Mutating a nanobody against the KEOPS complex Pcc1-like subunit

The target is the KEOPS complex Pcc1-like subunit from Euryarchaeota: MIKMDRKIKLKIYTPNKDIVYKALKMEIDSAPYKKTSTIFENNEDFLYLQISSKDLSALRGTFNSYMNWLKVIMENLDE

The starting nanobody, numbered sequentially along its chain, is: QVQLVESGGGLVQAGGSLKVSCAASGRTFSTYVMAWFRQAPGKEREFVSGINSGGSTDYADSVKGRFTISRDNTKNTVSLQMDSLKPEDTAVYYCAALEGGSSVEKRDYIYDYWGQGTQVTVSS

Structure prediction before any mutation:
């Protein structure tokens, strides 16, 4: 059975798009995930995040890490 | 949950014209950004043209002035009129739809739904 990459694709809509992009991009670029690949892009309407892996556990772990960082970033903006 | 079906591909001589169409299923066609991509043998898939829900259009430089995208929200179709065709336009043409965006996107991985493609062959 041929393993195919599994992907999580997210569109993130936020009024603080540029700030969230810069902060989360720094965390993503510094993350040493060996079994996943990440696309993280900014456009006019939303932030686009795609995480890909042949390893489901790695995919889940990377996704959870990014969501935890996103939570921290959003909490710092609520002040 | 959205299906896109292309039609209208075929063989045409250089300098000729062809119209490809894409029929969409689903209730929210009028809100999608629609685009055409193409892929020639041995090449990466590339953006051709797109049209947003409001009718604003964009084109790859290689097709500007020759191709015209239009949409009909009552028939749930998007069409690409291709004039002054060249052999380098030979490719499989794919219809794509983006949910939740307002601007035409040239990066193929952003698009949510894809058709199976229709072959366009331009002979010299």
């Amino acid at each position: 059975m041929i393993k195919m990459d599994r992907k999580i694709k997210l569109k993130i809509y936020t009024p603080n798009k540029d700030i969230v992009y810069k902060a989360l991009k720094m965390e993503i670029d510094s993350a040493p995930y060996k079994k996943t690949s990440t696309i993280f892009e900014n456009n006019e309407d939303f932030l686009y995040l795609q995480i890909s892996s042949k390893d489901l556990s790695a995919l889940r772990g990377t996704f959870n890490s990014y969501m935890n960082w996103l939570k921290v970033i959003m909490e710092n903006l609520d002040e | 949950q959205v299906q896109l079906v292309e039609s209208g591909g075929g063989l045409v001589q250089a300098g000729g014209s062809l119209k490809v169409s894409c029929a969409a299923s689903g209730r929210t066609f009028s809100t999608y950004v629609m685009a055409w991509f193409r892929q020639a043998p041995g090449k990466e898939r590339e953006f051709v043209s797109g049209i947003n829900s409001g009718g604003s259009t964009d084109y790859a430089d290689s097709v500007k002035g020759r191709f015209t995208i239009s949409r009909d929200n009552t028939k749930n179709t998007v069409s690409l009129q291709m004039d002054s065709l060249k052999p380098e336009d030979t490719a499989v043409y794919y219809c794509a739809a983006l949910e939740g965006g307002s601007s035409v996107e040239k990066r193929d991985y952003i698009y949510d739904y894809w058709g199976q493609g229709t072959q366009v062959t331009v002979s010299s």

Every structure and binding outcome here is computed, and none is measured.

The first mutant carries S102T and I110Y in the nanobody's CDR3 loop. The starting design has no reliable placement on the target, so the old contacts are unknown. Does the pair strengthen, weaken or preserve binding?

Prediction: It strengthens binding, and this mutant becomes the parent for further changes. T102 hydrogen bonds to target D45. Y110 rests against target F46 and Y48, hydrogen bonds to E41 and makes a backbone hydrogen bond with K11. Tyrosine plausibly suits this mixed aromatic and acidic patch, though either mutation could drive the gain.

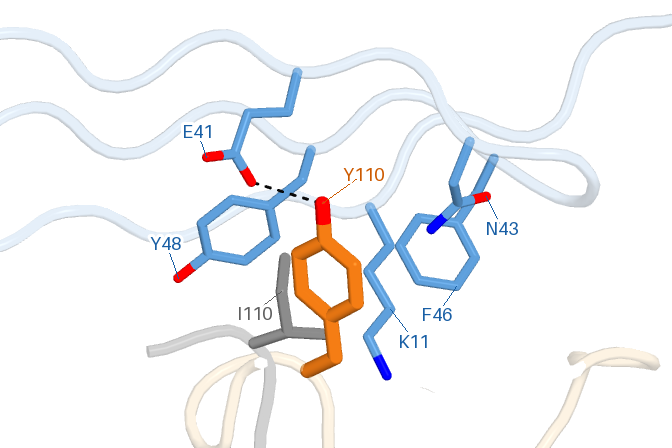
I110Y, with the old side chain gray, the new one orange, and target K11, E41, N43, F46 and Y48 blue. Only one of the repeated predictions is pictured each time, with dashes for its possible hydrogen bonds; some don't hold up in repeat predictions, and the text doesn't count them.

The parent's S103 hydrogen bonds to target E44. Does S103D make a better binder?

Prediction: No, a worse one. D103 loses that bond and only grazes target D45, while binder L98 leaves target F46. Another negative charge is probably unwelcome beside this acidic loop.

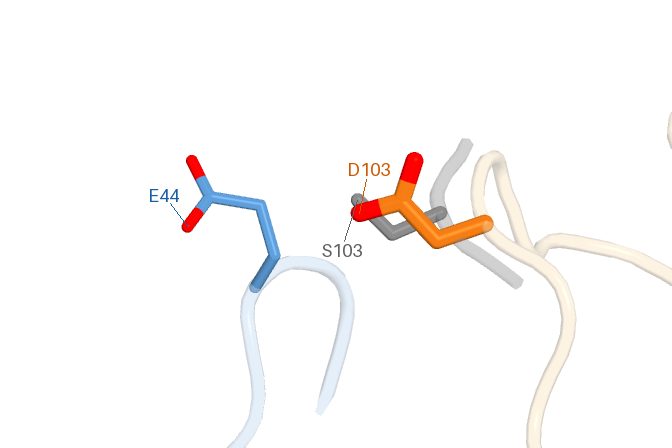
S103D beside target E44.

Binder E105 hydrogen bonds to target N43 near the like-charged D45, while Y110 engages target K11, E41, F46 and Y48. Would E105A with Y110F mature affinity?

Prediction: No, it erodes affinity. The mutant cannot be placed reliably. Both mutations remove hydrogen-bonding groups, which may outweigh any relief from charge repulsion.

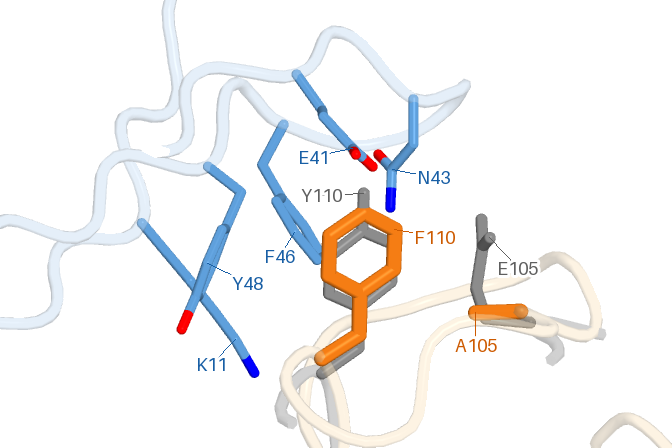
E105A and Y110F with target K11, E41, N43, F46 and Y48.

Binder L98 leans on target F46. Is binding tighter or looser after L98F?

Prediction: Looser. F98 still meets F46, and new backbone hydrogen bonds reach target K11, Y13 and D45. However, binder Y110 loses its bond to K11, and R107 its packing against target E41. The larger ring may shift the loop unfavorably.

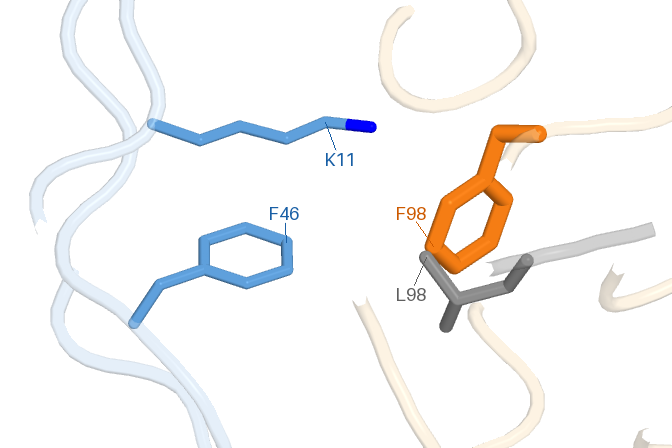
L98F near target K11 and F46.

Binder G100 brushes target Y13, D45 and F46, and G101 brushes D45. What do G100P and G101P together do to binding?

Prediction: They weaken it greatly. No convincing complex emerges, perhaps because consecutive prolines forbid a backbone shape the loop needs.

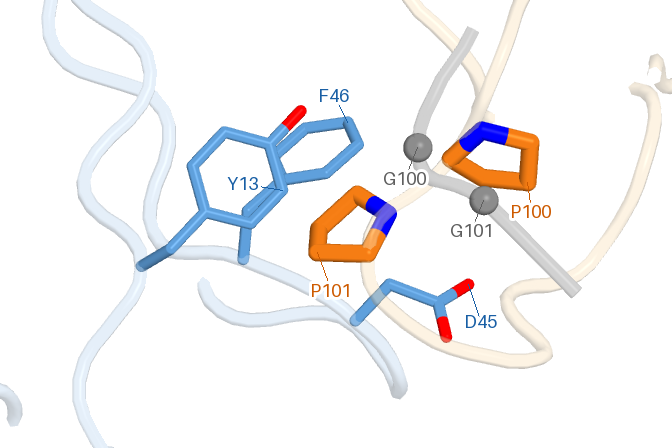
G100P and G101P laid onto the parent's pose, with target Y13, D45 and F46.

Binder E99 skims target K11 and Y13, while Y110 sits on the aromatic patch formed by target F46 and Y48. Do E99Y and Y110L improve the binder?

Prediction: No, they make it far worse. Its placement becomes uncertain. Leucine lacks tyrosine's ring and hydroxyl, a plausible cost, though added bulk at 99 could also matter.

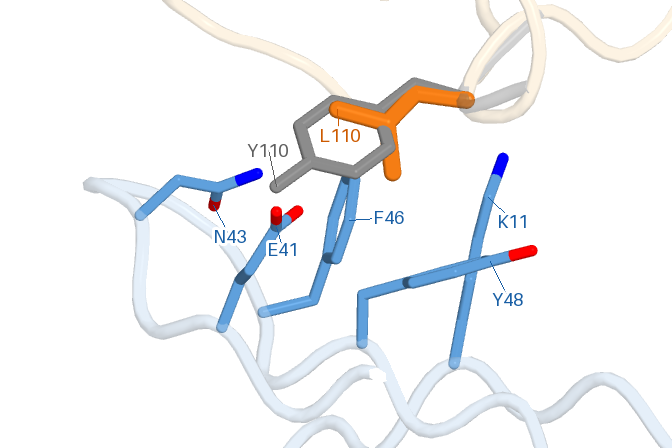
Y110L laid onto the parent's pose, with target K11, E41, N43, F46 and Y48.

E99K reverses the charge of the binder residue that skims target K11 and Y13. Is this an affinity-maturing change?

Prediction: No, affinity stays about flat, and the parent stands. K99 is just as peripheral, and binder E105 loses its hydrogen bond to target N43. Charge at 99 seems to matter little.

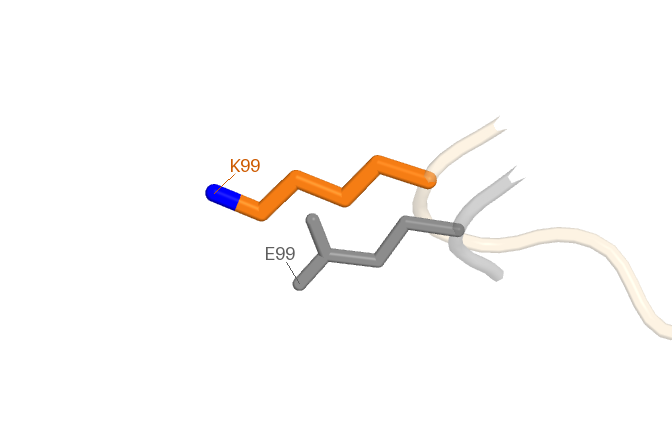
E99K, with no target residue close enough to draw.

Binder G101 makes only glancing contact with target D45. Tighter or looser after G101A?

Prediction: Tighter, and this is the new parent. A101 nestles against D45, although binder T102 loses its packing there and E105 its bond to target N43. The methyl group may fill a small gap or steady the loop.

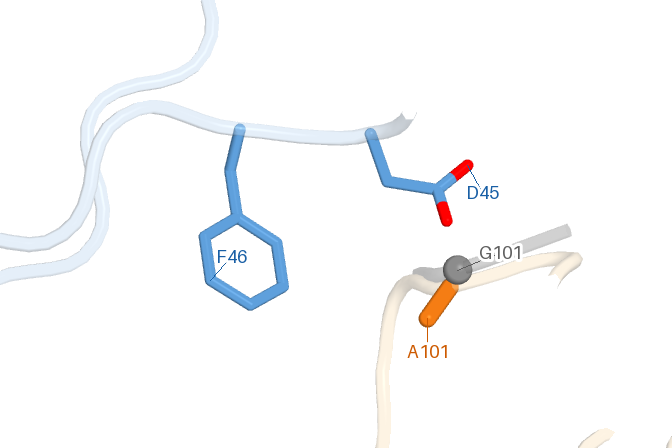
G101A beside target D45 and F46.

Binder A101 now touches target D45, and S103 hydrogen bonds to target E44 and D45. Do A101R and S103R strengthen, weaken or preserve binding?

Prediction: They weaken it sharply. The model finds no dependable binding mode. Arginine complements an acidic loop in charge, but two may be too bulky here.

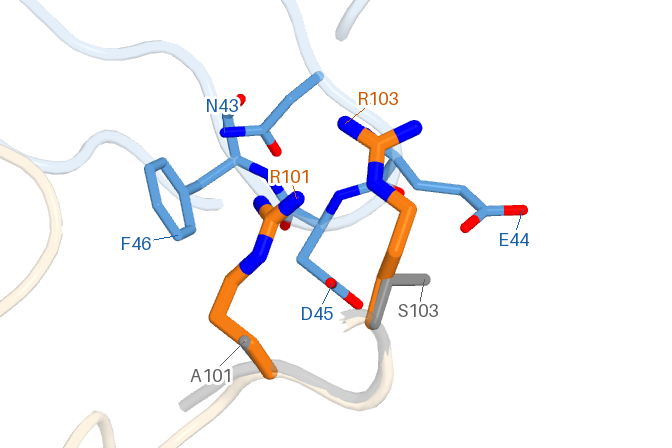
A101R and S103R laid onto the parent's pose, with target N43, E44, D45 and F46.

A101K and Y110V replace the binder's alanine against target D45 and its tyrosine on the aromatic patch. Is the result a better binder?

Prediction: No, a much worse one. It has no trustworthy pose. Lysine may crowd the target loop, and valine cannot reproduce tyrosine's reach or side-chain hydrogen bond.

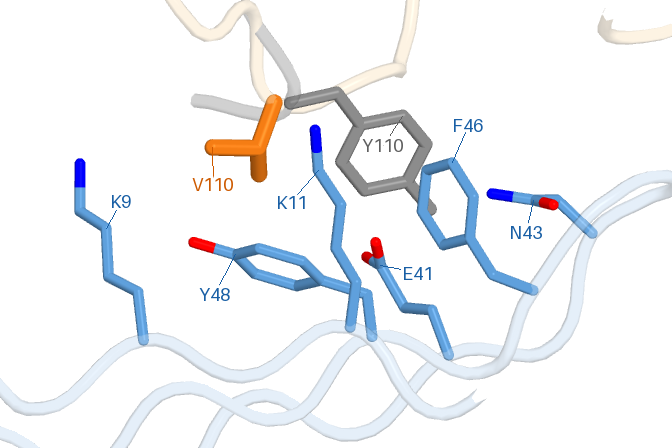
Y110V laid onto the parent's pose, with target K9, K11, E41, N43, F46 and Y48.

Binder T102 hydrogen bonds to target D45 through both backbone and side chain. Would reverting it with T102S mature affinity?

Prediction: No, affinity is about the same, so T102 stays. Serine keeps those bonds, although binder L98 slips off target F46. Threonine's methyl looks dispensable, hinting that I110Y mattered more in the first mutant.

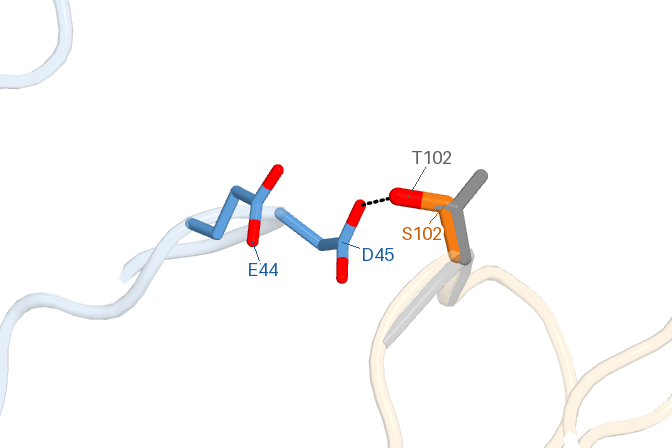
T102S beside target E44 and D45.

Binder E105 lies against target N43, and Y110 spans target K11, E41, F46 and Y48. Tighter or looser after E105T with Y110Q?

Prediction: Much looser. T105 hardly reaches N43. Q110 hydrogen bonds to E41 and N43 and still meets Y48, but loses F46 and K11. Polar bonds apparently cannot make up for the contacts this pair gives away.

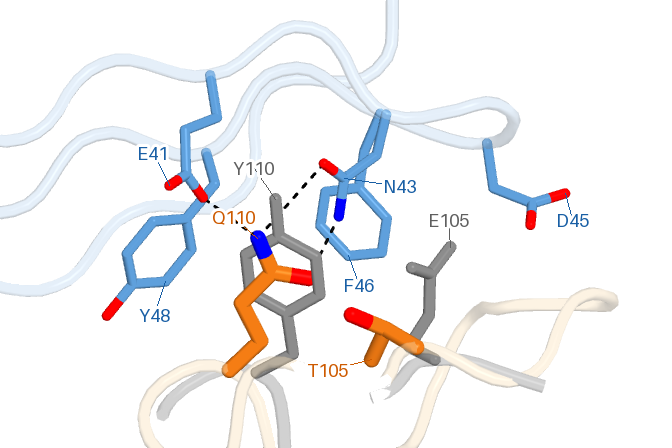
E105T and Y110Q with target E41, N43, D45, F46 and Y48.

Binder E105 touches target N43 near D45, and R107 forms a salt bridge with target E41. How does binding respond to E105D with R107Y?

Prediction: It weakens greatly. No credible complex is found. Tyrosine cannot form the salt bridge, and aspartate keeps the negative charge with less reach, so either could contribute.

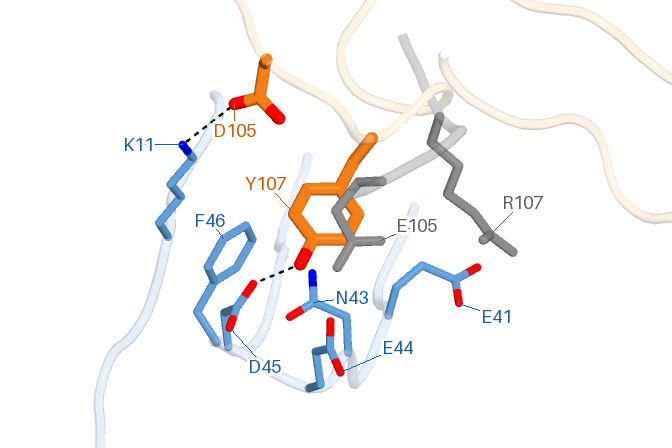
E105D and R107Y with target K11, E41, N43, E44, D45 and F46.

E105Y and R107K change the same binder residues, facing target N43 and E41 respectively. Do they make a better binder?

Prediction: Yes, a far better one, which becomes the parent. Y105 lies against target N43 and D45, hydrogen bonds to both, and also bonds to the backbone of E44 and D45. K107 keeps the salt bridge, while binder L98 loses target F46. Trading a repelling charge for a well-connected tyrosine is a likely explanation, though neither mutation is tested alone.

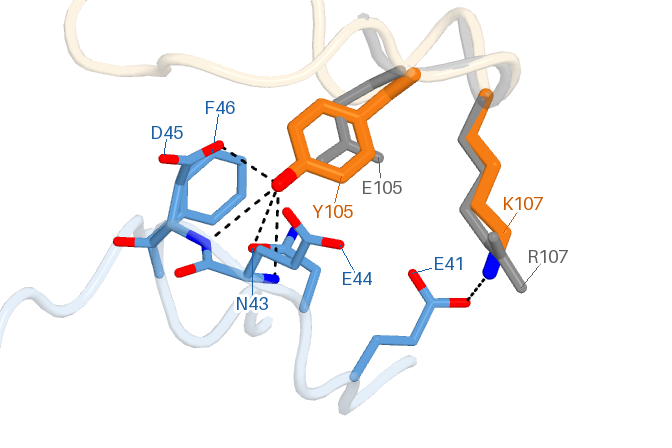
E105Y and R107K with target E41, N43, E44, D45 and F46.

A101G and Y110I restore starting residues where the binder meets target D45 and the aromatic patch. Does this mature affinity?

Prediction: No, it erodes affinity severely. G101 only grazes D45. I110 retains target K11, F46 and Y48 but loses the bond to E41. Binder Y105 gains contact with F46 yet loses bonds to target N43 and E44, and K107 loses packing against E41. The damage seems to spread along the loop.

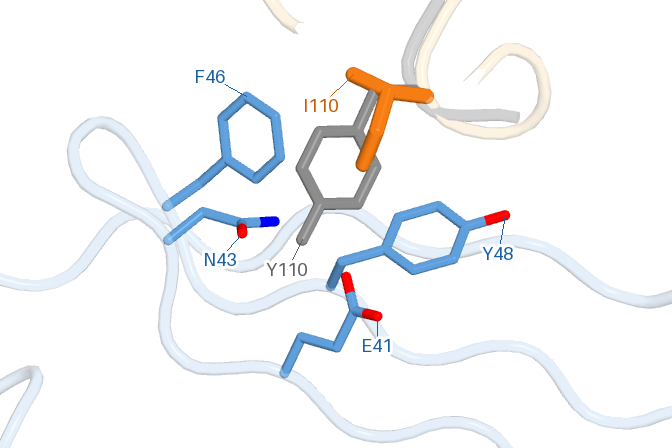
Y110I with target E41, N43, F46 and Y48.

The parent still has A101 against target D45 and Y110 on the aromatic patch. Tighter or looser after A101R with Y110S?

Prediction: Far looser. The binding pose becomes uncertain, possibly through crowding at 101, loss of the ring at 110, or both.

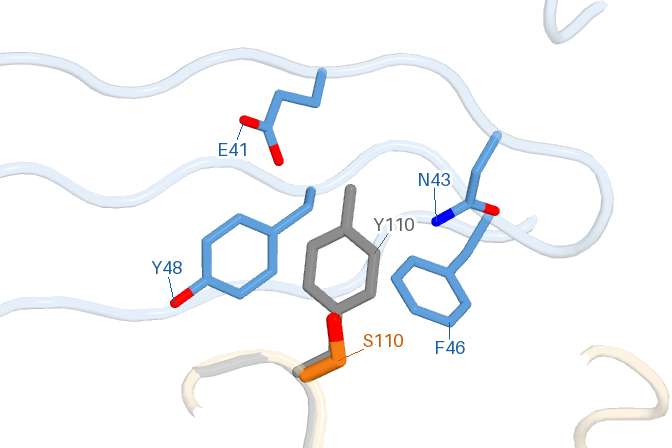
Y110S laid onto the parent's pose, with target E41, N43, F46 and Y48.

The best design carries G101A, S102T, E105Y, R107K and I110Y. It has a confidently modelled interface and is predicted to bind far better than the start: QVQLVESGGGLVQAGGSLKVSCAASGRTFSTYVMAWFRQAPGKEREFVSGINSGGSTDYADSVKGRFTISRDNTKNTVSLQMDSLKPEDTAVYYCAALEGATSVYKKDYYYDYWGQGTQVTVSS

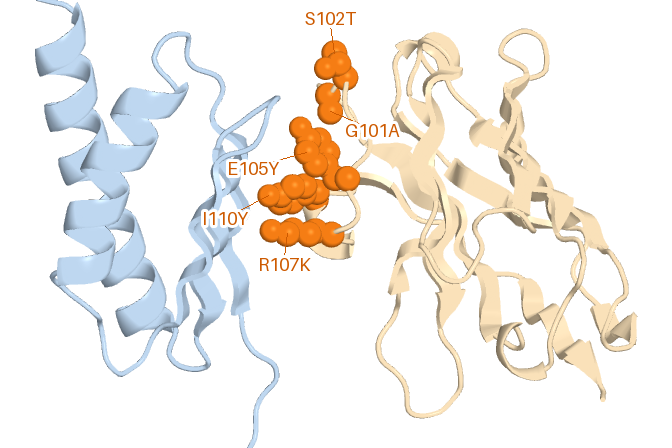
The final complex, with the target pale blue, the binder pale orange and the mutated side chains as orange spheres.

The predictions favor a CDR3 that grips both the target's acidic loop and its neighboring strands. Against target N43, E44 and D45, they favor a small alanine at 101, threonine or serine at 102, serine at 103 and tyrosine at 105. They also favor a positive residue at 107 for target E41, and a tyrosine at 110 that bonds to E41 while covering F46 and Y48. In the final model, binder G100 bonds to target Y13, binder Y109 meets target I39, E41 and Y48, and binder D112 forms a salt bridge with target K11, although 109 and 112 are never varied.

The predictions argue against aspartate at 103 and phenylalanine at 98. On the less direct evidence of paired mutations, they also discourage prolines at 100 and 101, long basic side chains at 101 and 103, losing the charge at 107, and replacing Y110.